Tuning a minibinder against a Methanothrix YkgJ family protein

The target was a YkgJ family cysteine cluster protein from Methanothrix, possibly a single domain of it. Its binding site spanned a set of strands bearing both charged and hydrophobic side chains, a neighboring helical patch, and nearby loops.

Target sequence: MTEVDSDVDSDVFSNICSSCGGICCIDARPPLTEKRAEILISAGLRPDDIEHAGYKRLRARDDGSCVLLENGRCRLHHLKPETCSAGPFTFDMMDGRVEIYLKRESICPLAGYLLRDREAYERQLKLAVEKILDLIENMREDELAAVLKIEEPETFKVMEISYDRHRA

Starting sequence of the 78-residue minibinder: GSEERRLISFKVLLRTVGVSDEEIEEVLEKAKKGDKEAMKKIVKYVKKELEKLYPGRDYYVDPLVKFAKTYLERVAAQ

The two are predicted to dock like this:
Amino acid sequence: MTEVDSDVDSDVFSNICSSCGGICCIDARPPLTEKRAEILISAGLRPDDIEHAGYKRLRARDDGSCVLLENGRCRLHHLKPETCSAGPFTFDMMDGRVEIYLKRESICPLAGYLLRDREAYERQLKLAVEKILDLIENMREDELAAVLKIEEPETFKVMEISYDRHRA
Amino acid sequence: GSEERRLISFKVLLRTVGVSDEEIEEVLEKAKKGDKEAMKKIVKYVKKELEKLYPGRDYYVDPLVKFAKTYLERVAAQ
């Protein structure tokens, strides 16, 4: 278990997602860094479940659900891609800044849960920032541009952070 | 892109607090003209209505009010 966070919030989130049937996993197609793709393949993801759209991403089934969605839960929840781990927060970028957005609770029940619990909100926001920055640091500029062309549903901007891009 | 997303987010926020599309456009036009009184008025309205919708949730309300204020200031600076 490399980058697995505390199970306390994971249990609550898993119960909420199970109740909603995994709505957040419909048409998500999360981006994958090279490292994340290797981790998922080593854990049993088929290479055919990774597609290319200027960057690597998880494929959706014909009904729009993520290939890892099963019974309202992610089969590999402890290895979730960075953007999935950041949920219900999403991101965008402009001029050396990373913008953090939160989905409306009408779209994502996790957002509703977080709005009612300050400590959970603050913990998840901190985790989301860490995961988003990790993704950004591990994707090429052209890949990030392609990721950011995908429009997000109704969201509210909740944070802006300075970001100085480096490549390893 | 990012500028379009900020505009959409601003409009969604104002719609959430009950501002009509026509009033949103009026607010944006006044901001472009540097009407600071109009900008301050709408930000106060947004804060008041968000506090009604989300009582006790300053960790959520305060960033949204800040976004509305800074977005309008950015529009005014163009």
């Amino acid at each position: 278990m490399t980058e697995v966070d505390s199970d306390v919030d994971s249990d609550v989130f898993s119960n909420i997602c199970s109740s909603c049937g995994g709505i957040c996993c419909i048409d998500a197609r999360p981006p994958l860094t090279e490292k994340r793709a290797e981790i998922l393949i080593s854990a049993g993801l088929r290479p055919d479940d990774i597609e290319h759209a200027g960057y690597k991403r998880l494929r959706a089934r014909d009904d729009g659900s993520c290939v890892l969605l099963e019974n309202g839960r992610c089969r590999l929840h402890h290895l979730k891609p960075e953007t999935c781990s950041a949920g219900p927060f999403t991101f965008d970028m402009m001029d050396g800044r990373v913008e953090i957005y939160l989905k409306r609770e009408s779209i994502c029940p996790l957002a509703g849960y977080l709005l009612r619990d300050r400590e959970a909100y603050e913990r998840q926001l901190k985790l989301a920032v860490e995961k988003i920055l990790d993704l950004i640091e591990n994707m090429r500029e052209d890949e990030l541009a392609a990721v950011l062309k995908i429009e997000e549903p109704e969201t509210f901007k909740v944070m802006e952070i300075s970001y100085d891009r480096h490549r390893a | 892109g990012s500028e379009e997303r900020r505009l959409i987010s601003f409009k969604v926020l104002l719609r959430t607090v009950g501002v009509s599309d026509e009033e949103i456009e009026e607010v944006l036009e006044k901001a472009k003209k540097g009407d600071k009184e109009a900008m301050k008025k709408i930000v106060k309205y947004v804060k008041k209505e968000l506090e009604k919708l989300y009582p006790g949730r300053d960790y959520y309300v305060d960033p949204l009010v800040k976004f509305a204020k800074t977005y309008l200031e950015r529009v005014a600076a163009q």

All structures and binding outcomes described here were predicted by computer, and none was measured. Each mutant was made from the best design so far, called the parent sequence, and compared with it. Mutations always refer to the binder.

The first mutant carried E4D in helix 1, where the glutamate lay close to the target's E151, another negative charge. It ranked higher than the starting design. D4 made no lasting contact with the target, so the shorter side chain probably helped by easing repulsion. Elsewhere, binder S9 settled against target Y101 and binder T16 against target F156, although binder R6 came near the like charge of target K157. E4D was carried forward.

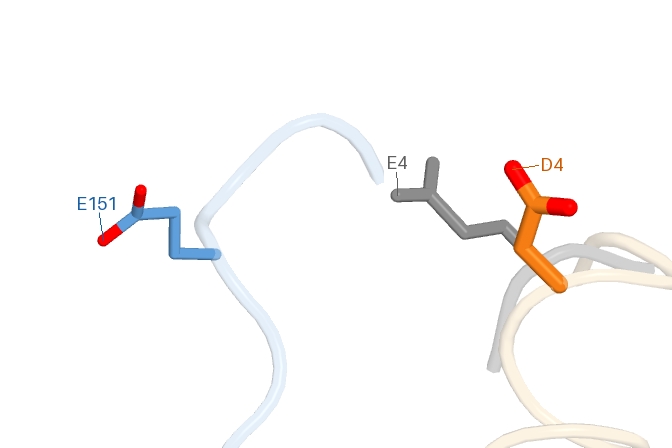
E4D beside target E151, with the old side chain in gray, the new one in orange and the target in blue. The close-ups each come from a single predicted structure, whose polar contacts are dashed; the description keeps to bonds found in a majority of the models.

R57W changed a loop arginine that hydrogen bonded to the backbone of target L115. Predicted affinity was much lower, and the mutation was dropped. The tryptophan lay against target L115, R118 and Y121 but lacked the hydrogen bond, suggesting that added bulk could not replace a well-placed polar contact.

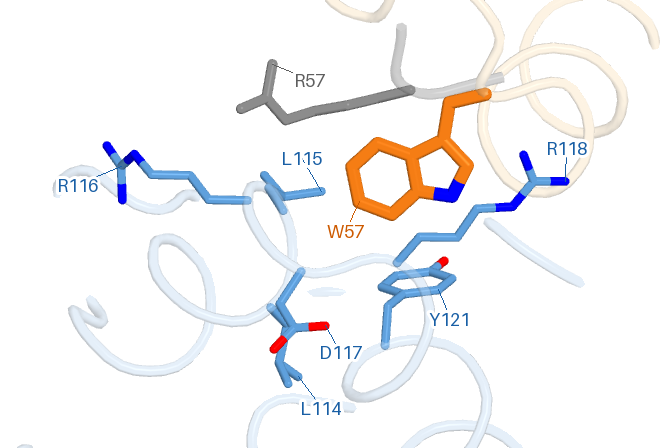
R57W with target residues L114 to R118 and Y121.

Y60L+F67N altered helix 4, where Y60 touched target L102, L115, Y121 and F156, and F67 rested on target K157. This mutant ranked lower and was set aside. L60 reached only L115 and Y121, while N67 hydrogen bonded to the K157 backbone. The salt bridge from binder D58 to target R118 also disappeared. Poorer coverage of the hydrophobic surface was a plausible cause, though either mutation could have been responsible.

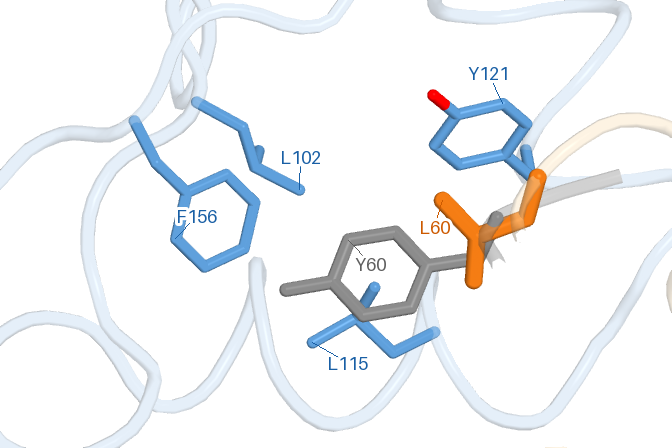
Y60L among target L102, L115, Y121 and F156.

R15Q+Y60S replaced the same tyrosine, along with a helix 1 arginine that had no stable partner on the target. The pair ranked far below the parent sequence and was not kept. Q15 gained a hydrogen bond to target R104, but S60 retained none of the tyrosine's contacts. Serine was probably too small and polar to cover the surface that the ring had occupied.

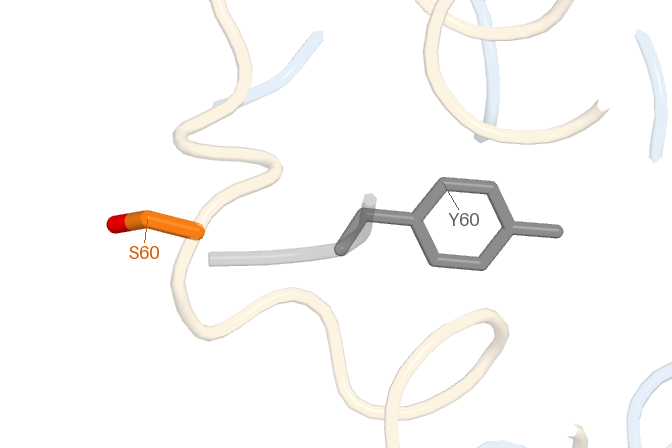
Y60S, with the old binder overlaid on the new pose and no target residue near enough to be drawn.

Y54R exchanged a loop tyrosine that only grazed target E105 and L115. Its predicted affinity was far lower, so the tyrosine stayed. The mutant could not be placed reliably on the target. The tyrosine's slight contacts did not explain so large an effect, although it may have helped to shape the loop.

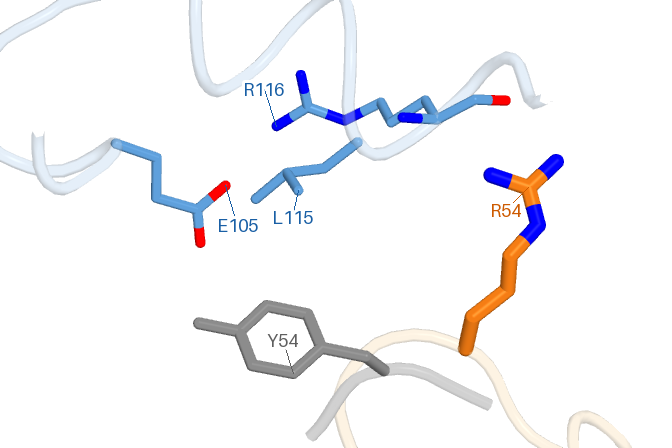
Y54R overlaid on the parent's pose, near target E105, L115 and R116.

In Y59I, the residue replaced was a helix 4 tyrosine that hydrogen bonded to the backbone of target L115 and leaned on target R118 and Y121. The mutant ranked much lower and was discarded. No dependable binding arrangement emerged. A short, branched isoleucine presumably could not span the helical patch as an aromatic ring did.

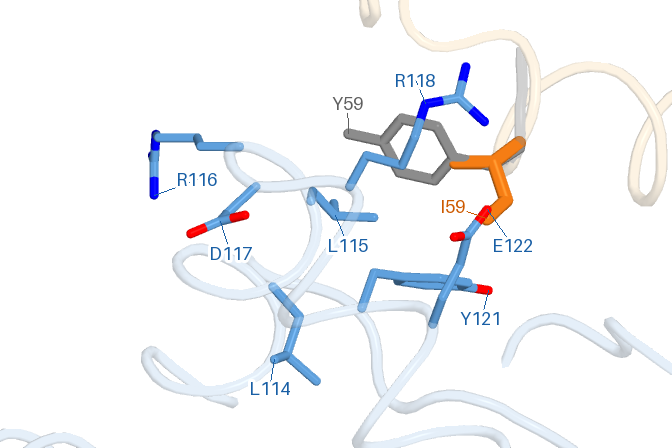
Y59I overlaid on the parent's pose, with target L114 to R118, Y121 and E122.

R6Q concerned a helix 1 arginine that touched target M94 and formed a salt bridge with target E99, but also sat near the positive target K157. Predicted affinity was much higher. Q6 stayed against E99 and hydrogen bonded to both E99 and K157. A neutral amide can donate and accept hydrogen bonds, which likely suited a position between opposite charges better than arginine did. R6Q joined E4D in the parent sequence.

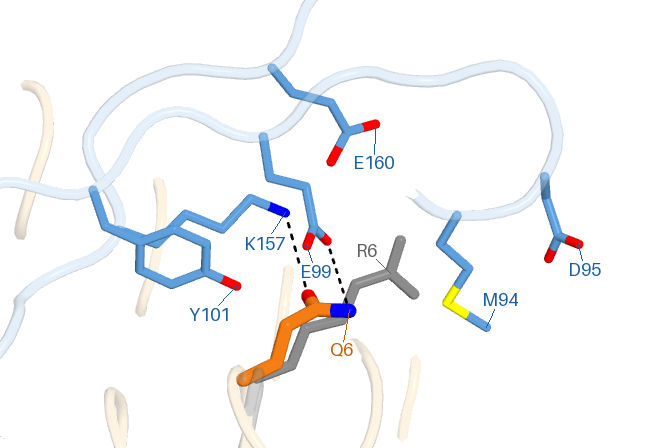
R6Q with target M94, E99, Y101, K157 and their neighbors.

Y60D placed an acid in helix 4, where the tyrosine now contacted target L102 and L115. It ranked far lower, and Y60 was retained. D60 found no lasting partner, and binder Q6 lost its hydrogen bond to target K157. Made alone, this mutation supported what the leucine and serine mutants had suggested, that position 60 needed a large side chain with a broad nonpolar face.

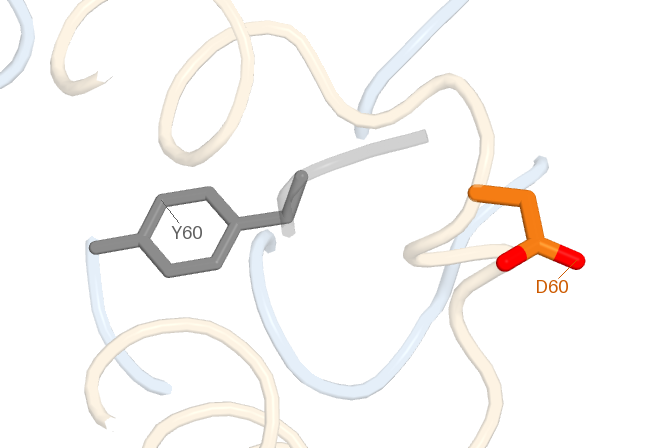
Y60D, with the old binder superimposed on the new pose and no target residue within drawing range.

I8R+Y59W combined changes in two helices. I8, in helix 1, touched target P153, while Y59 hydrogen bonded to the backbone of target L115 and lay against L115, D117, R118 and Y121. The double mutant ranked higher. R8 only brushed target E151 and E152. W59 kept the tyrosine's packing, extended it to target R116, and hydrogen bonded to the backbone of target L114 instead. Binder Y60 also regained target F156. The larger ring offered a likely explanation, but arginine near two acids may have helped as well. Both mutations entered the parent sequence.

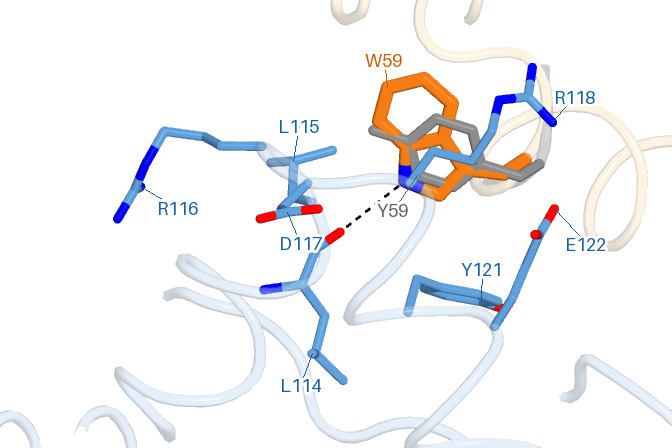
Y59W against target L114 to R118, Y121 and E122.

D58L replaced the helix 4 aspartate that formed a salt bridge with target R118. Predicted affinity was essentially unchanged, and the parent sequence stood. L58 had no persistent target contact. The salt bridge may have contributed little, as is common for charge pairs exposed to water, or new hydrogen bonds from binder Y54 to target R104 and E105 may have offset its loss.

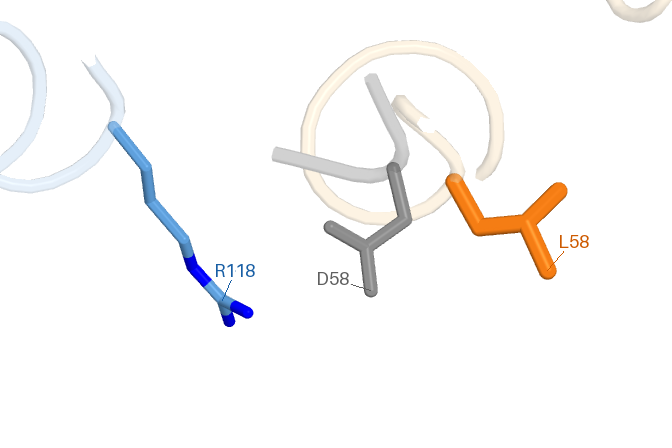
D58L beside target R118.

L13M changed a helix 1 leucine resting on target F156. The mutant ranked about level with the parent sequence and was not adopted. Methionine rested on the same ring, so either hydrophobic side chain appeared adequate.

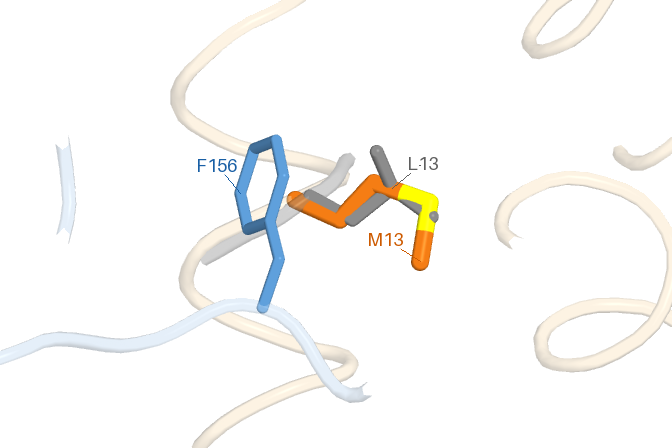
L13M next to target F156.

R5L+L64F altered helices 1 and 4. R5 hydrogen bonded to target T90, T155 and the F91 backbone, formed a salt bridge with target D92, and lay along target Y101 and E152. L64 touched target F156. Predicted affinity was much lower, and neither mutation was kept. L5 still touched D92 and Y101 but made no polar bonds, while F64 reached target V158 as well as F156. Loss of the arginine's network was a likely cause, though the bulkier F64 could have shared the blame.

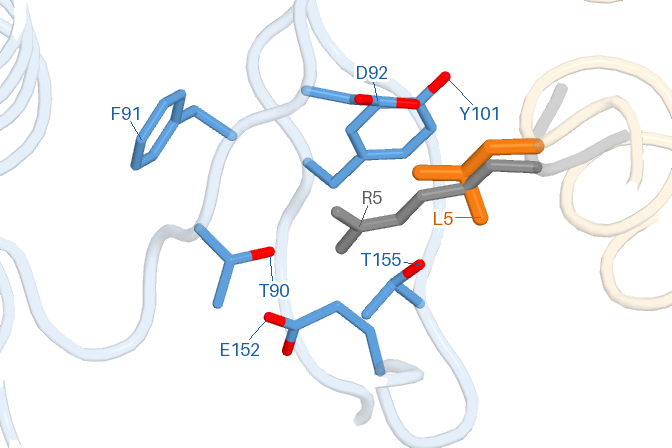
R5L among target T90, F91, D92, Y101, E152 and T155.

Q6H+L64Y replaced the glutamine linking target E99 and K157, together with the leucine on target F156. This pair ranked far lower and was rejected. H6 hydrogen bonded to target E99 and Y101 but not K157, and Y64 touched target F156 and V158. Binder S9 lost its bond to the K157 backbone, and binder T16 left F156. Either new ring may have disturbed the seating of helix 1.

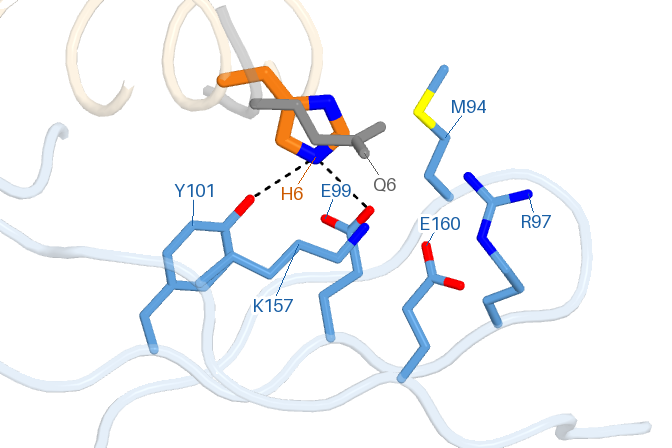
Q6H with target E99, Y101, K157 and surrounding residues.

P63A+F67L changed helix 4 residues that rested on target V158 and K157, respectively. There was no appreciable change in predicted affinity, and the parent sequence was retained. A63 scarcely reached V158, whereas L67 contacted target K157, V158 and M159. These positions seemed tolerant, although a gain at one could have masked a loss at the other.

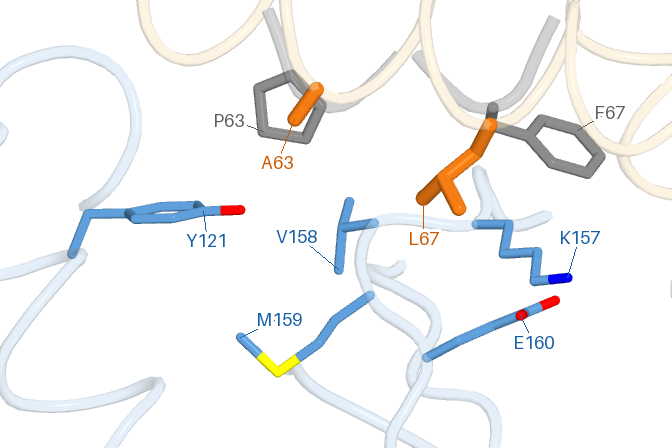
P63A and F67L with target Y121 and K157 to E160.

D58E+L64A lengthened the acid paired with target R118 and shortened the side chain on target F156. The mutant ranked much lower and was left behind. E58 preserved the salt bridge, but A64 lost hold of the target, and binder W59 slipped from target R116 and D117. Since position 58 had tolerated leucine, lost hydrophobic packing at 64 was the more likely cause.

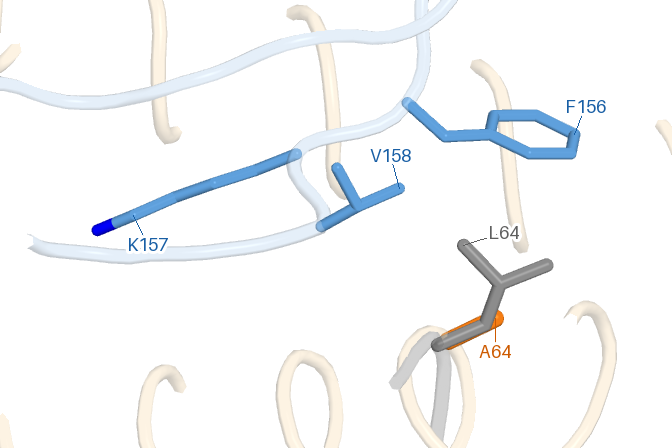
L64A near target F156, K157 and V158.

In S9Q+Y54L, the original helix 1 serine touched target Y101 and hydrogen bonded to the backbone of target T155 and K157, while the loop tyrosine lay on target L115. Predicted affinity fell far below that of the parent sequence, which stayed in place. No trustworthy pose was found. Glutamine may have been too long for serine's close approach to the strand, but replacing Y54 alone had already been costly.

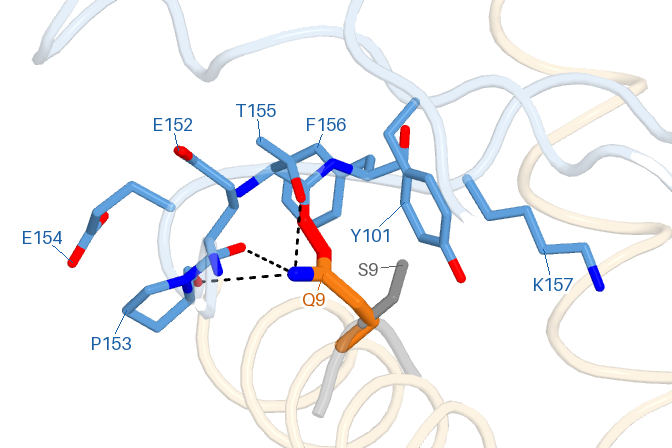
S9Q with target Y101 and E152 to K157.

V12W+Y54V enlarged a helix 1 valine touching target E154 and F156, and shrank the tyrosine on target L115. It ranked far lower and was not carried forward. Both new residues kept the same partners, while binder Y60 lost target F156. The contacts explained little, though the result fitted the poor showing of the other mutants lacking Y54.

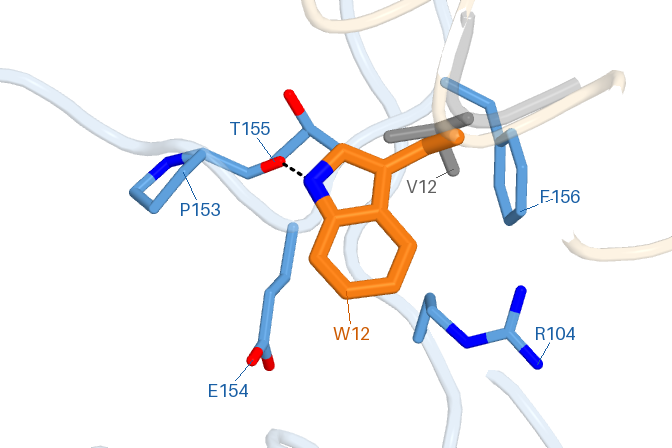
V12W with target R104 and P153 to F156.

The best design overall was E4D+R6Q+I8R+Y59W. It ranked far higher than the starting design, and its interface was predicted with confidence.

Final sequence: GSEDRQLRSFKVLLRTVGVSDEEIEEVLEKAKKGDKEAMKKIVKYVKKELEKLYPGRDWYVDPLVKFAKTYLERVAAQ

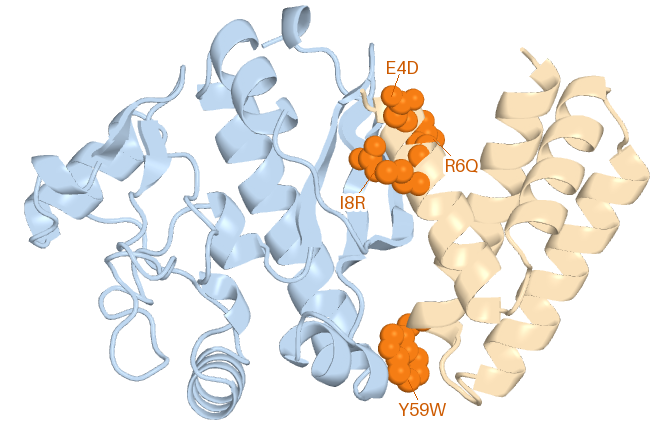
The final complex, with the target in pale blue, the binder in pale orange and side chains that differ from the start as orange spheres.

Taken together, the predictions favored a binder whose helix 1 met the target's strands with closely matched polar groups: arginine at 5 for target D92 and its neighbors, neutral glutamine at 6 between target E99 and K157, and a small serine at 9 against the target backbone. Binder V12, L13, T16 and L64 gathered around target F156, with a medium-sized aliphatic residue apparently preferred at 64. The preferences at 5, 9, 12 and 64 were less certain because they came only from double mutants. Around target L115, the predictions favored large aromatic residues at binder positions 59 and 60, supported by Y54 and R57 in the loop.

Binder positions 13 and 58, and perhaps 63 and 67, allowed some freedom. The predictions argued against placing like charges close to target E151 or, from position 6, K157. They also disfavored trading the aromatic rings at 54, 59 and 60 for small or charged side chains, and giving up well-placed hydrogen bonds for hydrophobic bulk.